Interviewer: The target is a DUF4258 domain-containing protein from Planctomycetales, possibly just one domain of it: MQVIWNYEPGENVAHIEEHGLTVEDVEFVLENYESEGISHSSHRPCVFGYTPDQVYIIVVYDPIDENTVYPITAYEVAEP

The starting binder is a nanobody: QVQLVETGGGLVQAGGSLRLSCAASGNSISDYILGWYRQAPGKQRELVAAINSGLITEYADSVQGRFTISRDNAKNAVYLQMNSLTPEDTAVYFCNAALLVDPAPDIYILYWGQGTQVTVSS

Structure prediction before any mutation:
């Protein structure tokens, strides 16, 4: 799996960091998620899992191709 | 967590009927949107039928009037009655449960069963 990151201000890395998360956190969850989900409003897929520090997060992303994703945002959520 | 197990698939002649069952465990499904999806070889998974906690139903156009979704919260189960089957209904059928996690931006967590094969012969 390849993950696309844009480090420009206002882009996806900035969105991740606003929530206290790192690129590494998001990549770990994308590779080791426990559950899948969907945003009905944006039609985007998402995944749920634990960061290496055991924080339960969602990662909302755009699928680019079979092996490539573009994370839109990620943030902590309540465990189900 | 919810685990879903489908049963009731099999081989049936065109014009026949099947009833699929999906048993849920691990948590109550009372607040979940429940659904049946199907995937034929080489195709995308598509919605067949859904039923919410208020018993409002939705059906794909191709199955309207032939299929009926129902739920039994006391048995923690969802069902799909399939009538007037045609070869175009041949697919793996998946049970799905969806729970609202975040109302803004409208995020649902999804649980899927392993699928059950339905084959309709002409």
């Amino acid at each position: 799996m390849q993950v696309i990151w844009n480090y420009e201000p206002g882009e996806n890395v900035a969105h991740i960091e606003e929530h206290g998360l790192t690129v590494e956190d998001v990549e770990f969850v994308l590779e080791n998620y426990e559950s899948e989900g969907i945003s009905h409003s944006s039609h985007r897929p998402c995944v749920f899992g634990y960061t290496p520090d055991q924080v339960y997060i969602i990662v909302v992303y755009d699928p680019i191709d079979e092996n490539t994703v573009y994370p839109i945002t990620a943030y902590e959520v309540a465990e189900p | 967590q919810v685990q879903l197990v489908e049963t009731g698939g099999g081989l049936v002649q065109a014009g026949g009927s099947l009833r699929l069952s999906c048993a849920a465990s691990g948590n109550s499904i009372s607040d979940y949107i429940l659904g049946w999806y199907r995937q034929a070889p080489g195709k995308q998974r598509e919605l067949v039928a859904a039923i919410n906690s208020g018993l409002i139903t939705e059906y794909a156009d191709s199955v309207q009037g032939r299929f009926t979704i129902s739920r039994d919260n006391a048995k923690n189960a969802v069902y799909l009655q399939m009538n007037s089957l045609t070869p175009e209904d041949t697919a793996v059928y998946f049970c799905n449960a969806a729970l609202l996690v975040d109302p803004a931006p409208d995020i649902y967590i999804l649980y899927w069963g392993q699928g059950t094969q339905v084959t309709v012969s002409s």

How does it sit?

Designer: Numbering sequentially along each chain, it uses CDR3 to run alongside a target strand. Binder D106, Y108 and L110 make backbone-to-backbone hydrogen bonds with target H40, I38 and E36. Binder V101, I107 and I109 gather around target F48, while binder D102 and P105 add hydrogen bonds. All the structures and binding outcomes here are computed estimates, and none has been measured.

Interviewer: Binder I107 lies against target S39, F48 and I58. Should I107L go into the affinity-maturation round?

Designer: No, it is predicted to undermine binding. The mutant has no reliable pose to inspect, but leucine branches farther from the backbone, so shape may matter here.

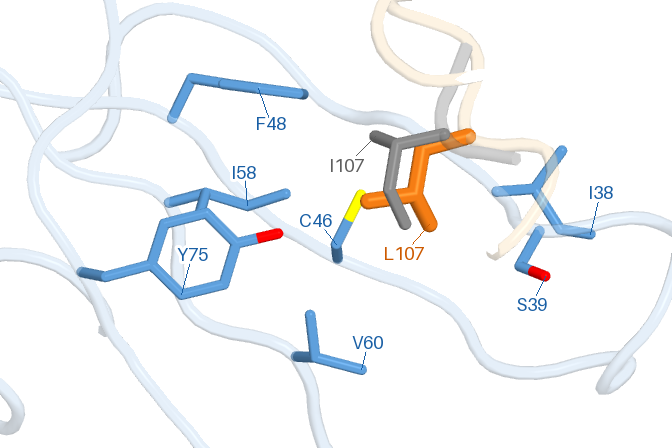
Substitution I107L near target S39, F48 and I58, with the old side chain gray, the new one orange and target residues blue. In every panel, a dashed line is a polar contact in that particular model; the text follows the consensus of the predictions, so the two can differ.

Interviewer: Binder I109 touches target S35 and F48. Would you expect I109W to help engage the target?

Designer: No, it should hinder engagement. The model cannot place this mutant with confidence; tryptophan may be too bulky for the space.

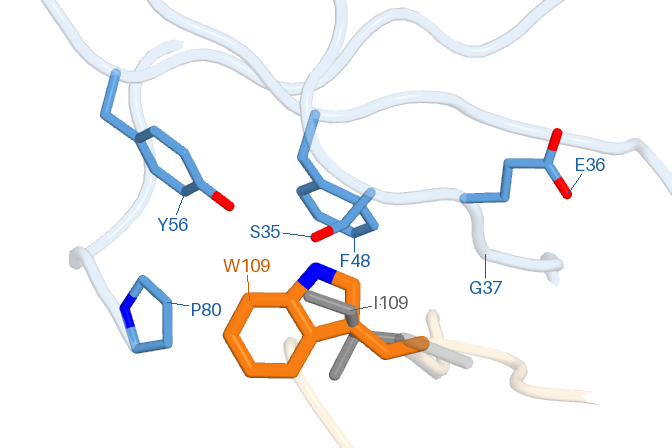
Substitution I109W beside target S35 and F48.

Interviewer: Back to I107, against target S39, F48 and I58. Is the binder worse after I107V?

Designer: Yes, it is predicted to bind worse than the starting design, with an uncertain pose. Valine keeps the branching but is a carbon short, so isoleucine's length probably matters too.

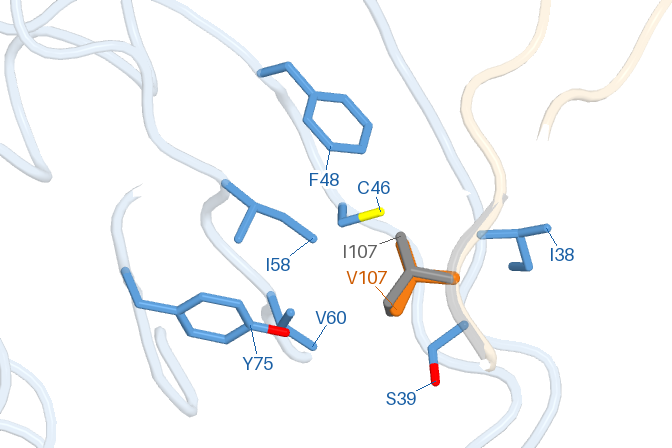
Substitution I107V among target S39, F48 and I58.

Interviewer: Binder P105 hydrogen-bonds through its backbone to target S39 and S41. How does binding shift, if at all, with P105T?

Designer: It shifts sharply upward in the prediction, and this mutant becomes the current lead. Threonine makes the same backbone bonds, so the contacts don't explain the gain. Removing proline's rigid ring may let the loop settle more comfortably.

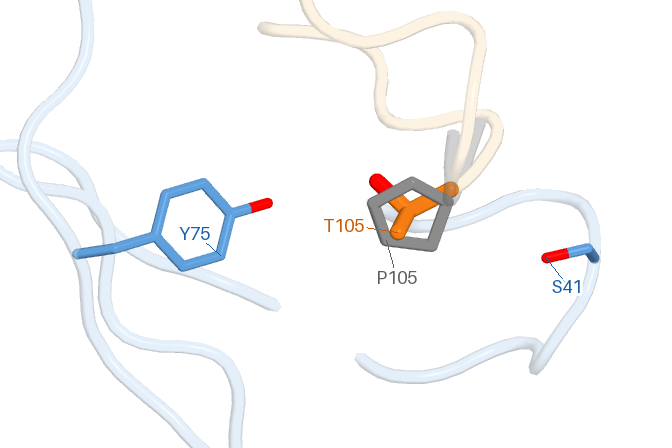
Substitution P105T near target S41 and Y75.

Interviewer: With T105 in place, binder I107 touches target S39 and I58. Would I107L now be an affinity-maturing change?

Designer: No, predicted affinity erodes badly. Leucine keeps both contacts and also reaches target V60, yet the extra contact doesn't help. I infer that the site suits isoleucine's particular shape.

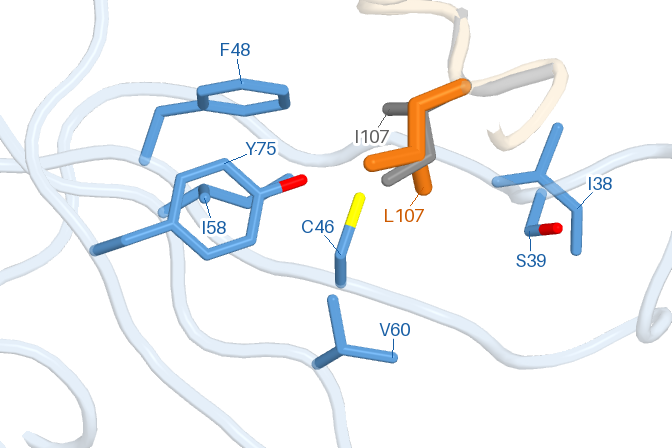
Substitution I107L in the T105 background, with target S39, I58 and V60.

Interviewer: Binder Y108 pairs its backbone with target I38 and rests against target H40. Should Y108F go into the maturation round?

Designer: No, it seems to weaken predicted binding. Phenylalanine keeps both interactions. The missing hydroxyl apparently contributes something, though the contacts don't show what.

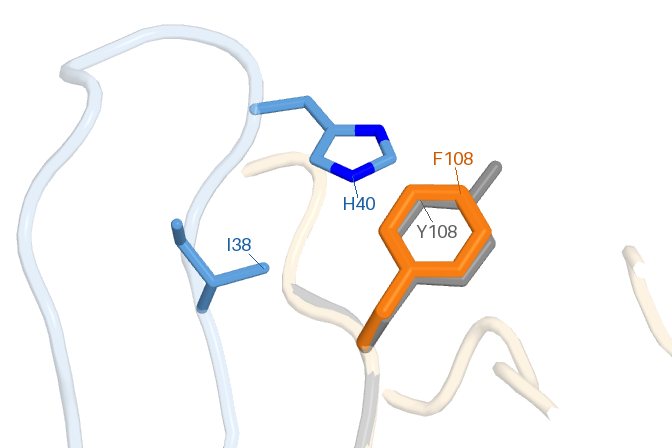
Substitution Y108F beside target I38 and H40.

Interviewer: Would you expect Y108T, replacing that ring against target H40, to help engagement?

Designer: No, it should hinder it severely, and no trustworthy pose emerges. Threonine has a hydroxyl but probably cannot cover the histidine as a ring does.

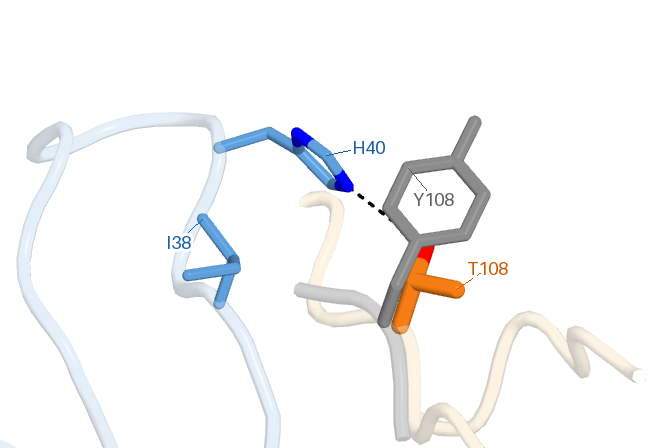
Substitution Y108T with target I38 and H40.

Interviewer: Y108V puts a small hydrophobic side chain at the same spot by target I38 and H40. Is that a worse binder than the current lead?

Designer: Yes, far worse by prediction, and its placement is unresolved. Valine generally favors strands, but that seems a poor substitute for a broad, flat surface.

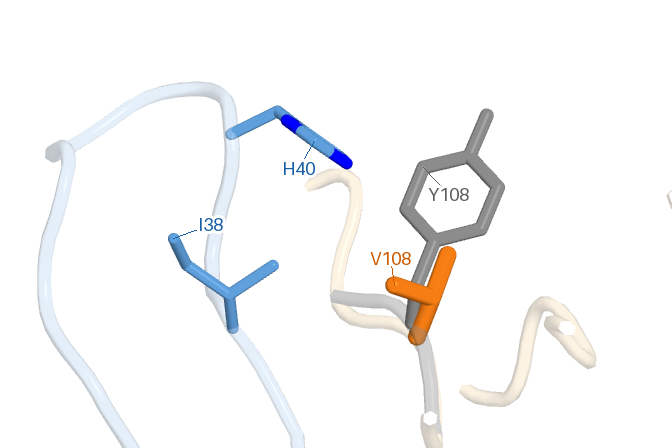
Substitution Y108V next to target I38 and H40.

Interviewer: And how does binding shift with Y108K, trading the ring on target H40 for a long, charged chain?

Designer: Computed binding drops steeply, again without a dependable pose. Lysine has reach, but its flexible chain presumably cannot reproduce the ring's fit against histidine.

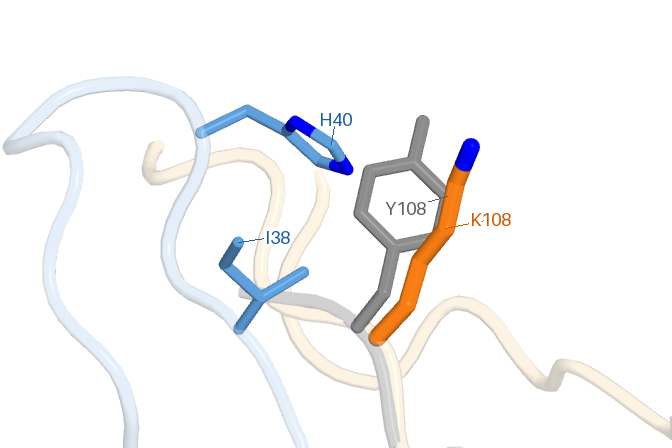
Substitution Y108K near target I38 and H40.

Interviewer: Binder L110 pairs its backbone with target E36 and lies over target E36, G37 and I38. Would L110F count as affinity-maturing?

Designer: No, it erodes predicted affinity. Phenylalanine preserves all those contacts, so they don't account for the loss. A rigid ring may sit less well on this stretch than leucine.

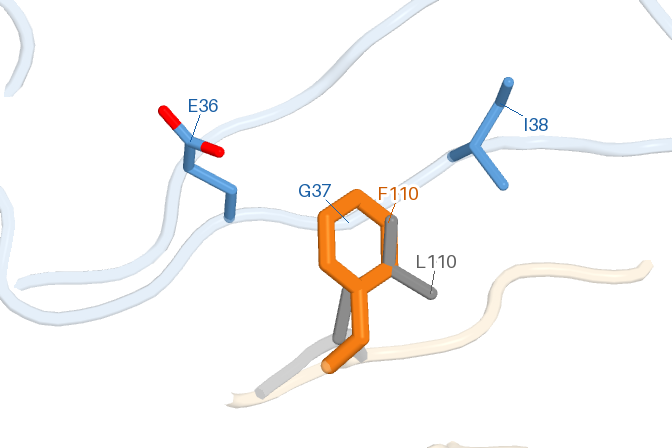
Substitution L110F over target E36, G37 and I38.

Interviewer: Binder D102 hydrogen-bonds to target Y75. Should D102V go into the maturation round?

Designer: Yes, it is predicted to boost binding, so the current lead now carries T105 and V102. The hydrogen bond disappears and valine only grazes target Y75. Perhaps holding a charge near this largely hydrophobic patch costs more than the bond repays.

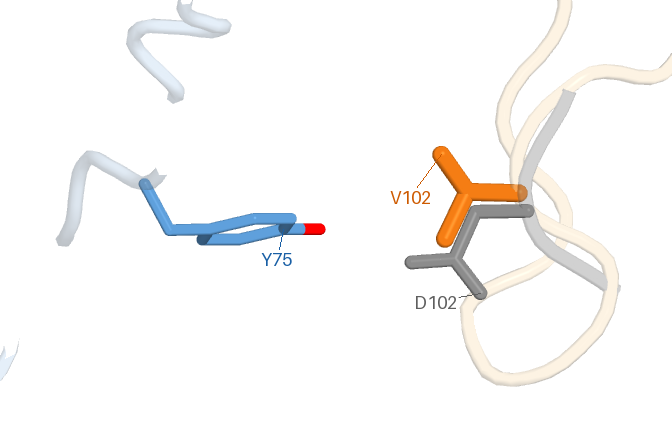
Substitution D102V beside target Y75.

Interviewer: Would you expect I109Y to help, where isoleucine meets target S35 and F48?

Designer: No, it should hinder engagement greatly, and the model finds no convincing arrangement. Together with the tryptophan result, that suggests large aromatics don't fit here.

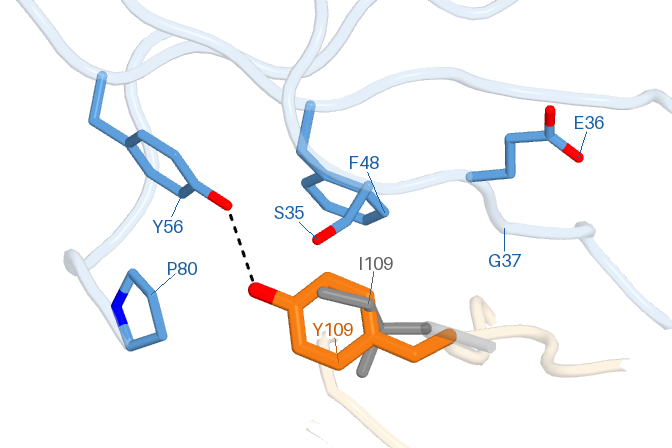
Substitution I109Y near target S35 and F48.

Interviewer: In the current lead, binder L110 still pairs with target E36 and covers target G37 and I38. Is the binder worse after L110Y?

Designer: Yes, it is expected to bind worse. Tyrosine retains those contacts and adds a hydrogen bond to target H40. As with phenylalanine, the ring may be an awkward fit, and the new bond doesn't compensate.

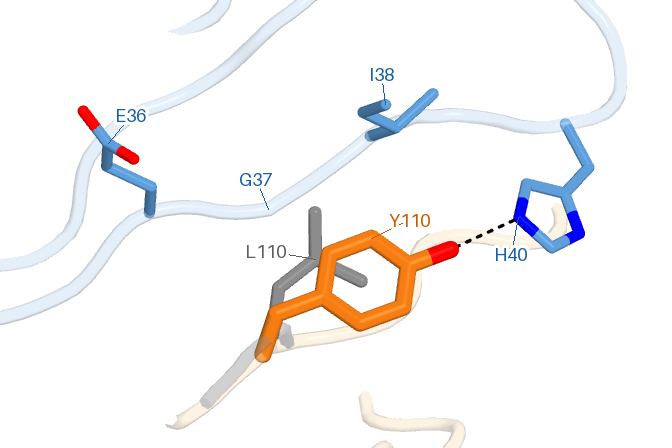
Substitution L110Y with target E36, G37, I38 and H40.

Interviewer: Returning to Y108, which meets target I38 and H40, how does binding shift with Y108N?

Designer: It falls a long way in the prediction, and the pose is uncertain. Every nonaromatic replacement so far costs much more than phenylalanine does, which points to the ring as the main requirement.

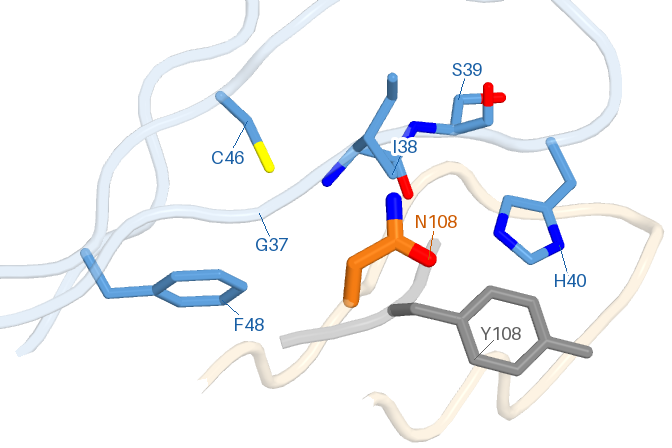
Substitution Y108N laid onto the earlier design's pose, near target I38, S39 and H40.

Interviewer: Binder V101 leans on target F48. Would V101F be considered affinity-maturing?

Designer: No, modelled affinity erodes heavily. Phenylalanine still touches target F48 and extends to target P80. Accommodating that bulk may strain the neighboring parts of the loop.

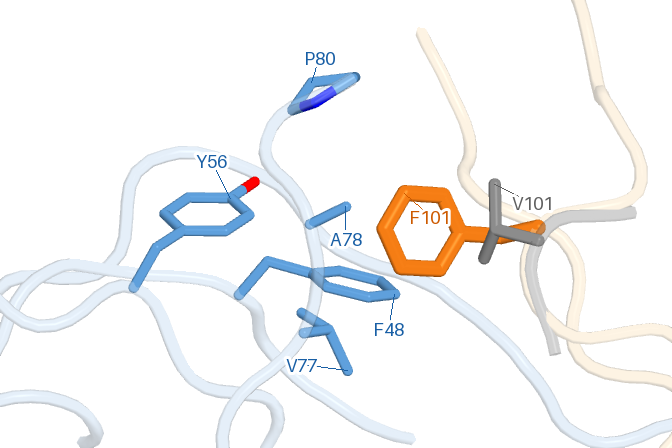
Substitution V101F near target F48 and P80.

Interviewer: Should L110A go into the round, shortening the side chain that covers target G37 and I38?

Designer: No, it is predicted to undermine binding substantially. The backbone bond to target E36 survives, but the contact with target G37 and I38 is gone. Binder Q1 gains a hydrogen bond to target S35, which apparently cannot make up for the lost coverage.

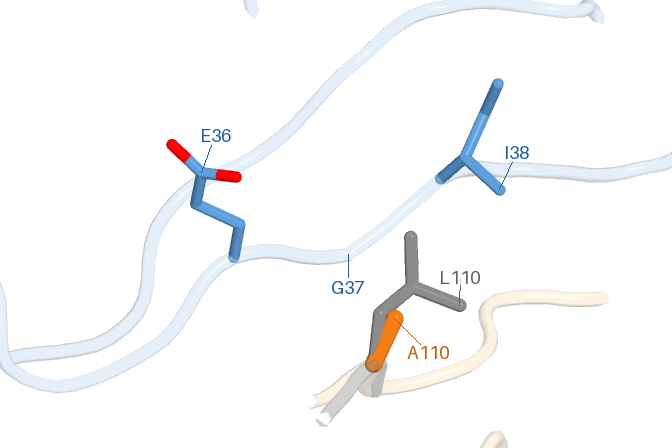
Substitution L110A over target E36, G37 and I38.

Interviewer: Binder V102 only brushes target Y75. Would you expect V102F to help engagement?

Designer: No, it should hinder it considerably. The ring settles against target F48 and V77, while binder V101 loses its own contact with target F48. The larger residue seems to displace its neighbor.

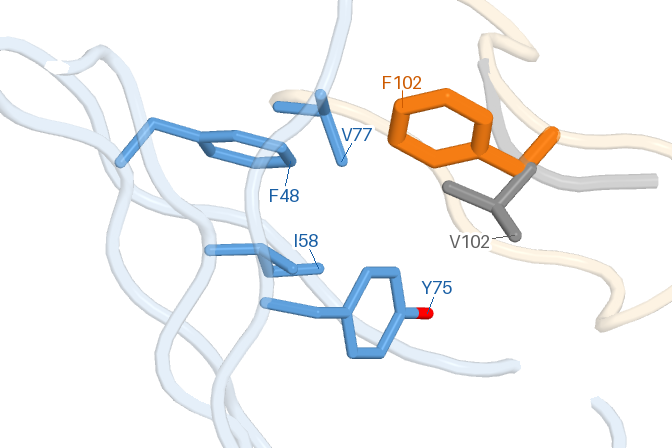
Substitution V102F among target F48, Y75 and V77.

Interviewer: Is the binder worse after L110T, which puts a small polar residue where leucine lies on target G37 and I38?

Designer: Yes, it is predicted to bind worse, though the loss is milder than with alanine. Threonine also gives up that packing, but keeps the backbone pairing and adds a hydrogen bond to the backbone of target E36. That bond may recover part of the loss.

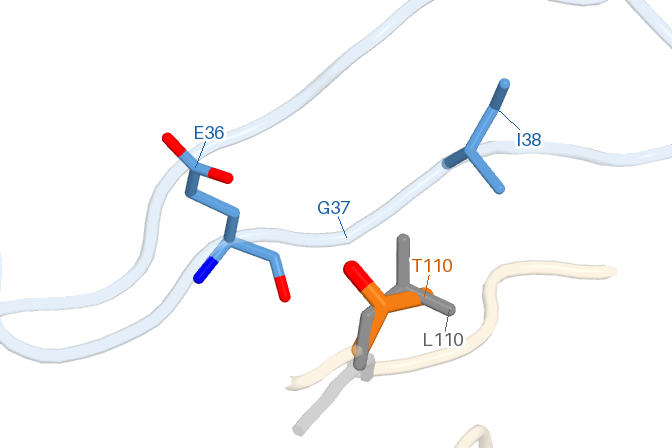
Substitution L110T beside target E36, G37 and I38.

Interviewer: How does binding shift with V102T, at the valine that just reaches target Y75?

Designer: It shifts downward in the prediction. Threonine makes only glancing contact with target Y75 and V77. Since it is about valine's size, the likely cause is its polarity, consistent with valine's advantage over aspartate.

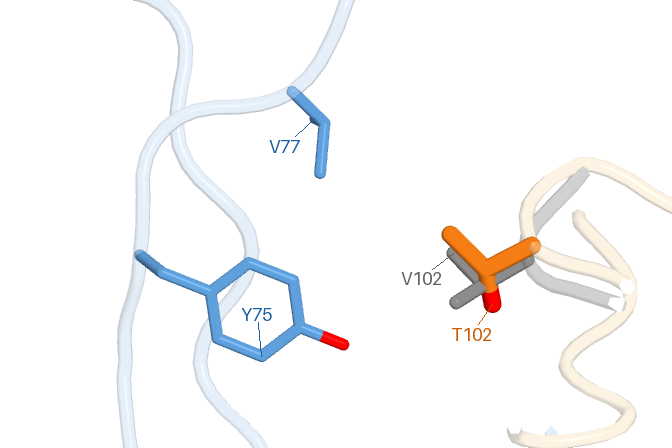
Substitution V102T near target Y75 and V77.

Interviewer: Which design comes out best overall?

Designer: The one carrying P105T and D102V. It is predicted to bind far better than the start, although confidence in its modelled interface is only moderate.

Its sequence is: QVQLVETGGGLVQAGGSLRLSCAASGNSISDYILGWYRQAPGKQRELVAAINSGLITEYADSVQGRFTISRDNAKNAVYLQMNSLTPEDTAVYFCNAALLVVPATDIYILYWGQGTQVTVSS

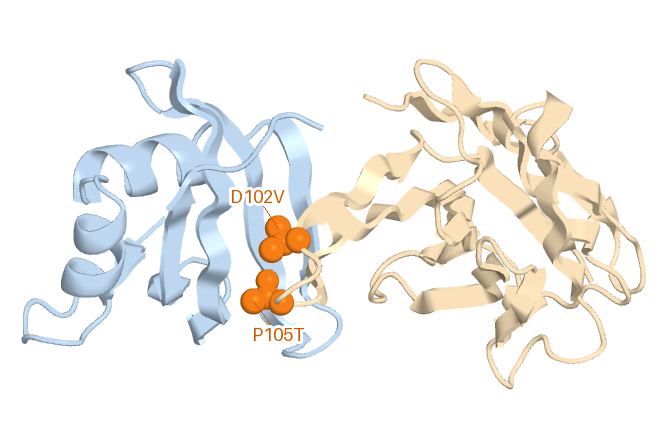
The whole final complex, with the target pale blue, the binder pale orange and the side chains that differ from the start as orange spheres.

Interviewer: So what does this target want from a binder?

Designer: The predictions favor a CDR3 that pairs its backbone with target E36, I38 and H40, through binder positions 110, 108 and 106, with closely fitted side chains along it. They favor isoleucine at 107 against target S39 and I58, and isoleucine at 109 against target S35 and F48. Position 108 needs an aromatic ring on target H40, preferably tyrosine, and 110 does best with leucine over target G37 and I38.

Earlier in the loop, they favor threonine over proline at 105, where the backbone bonds to target S39 and S41, and compact, nonpolar valines at 101 and 102. Avoid aromatics at 101, 102, 109 and 110, polar residues at 102, shortening 110, and even conservative swaps at 107. An added contact or hydrogen bond is not enough in itself, since several mutants gain one and are still predicted to bind worse.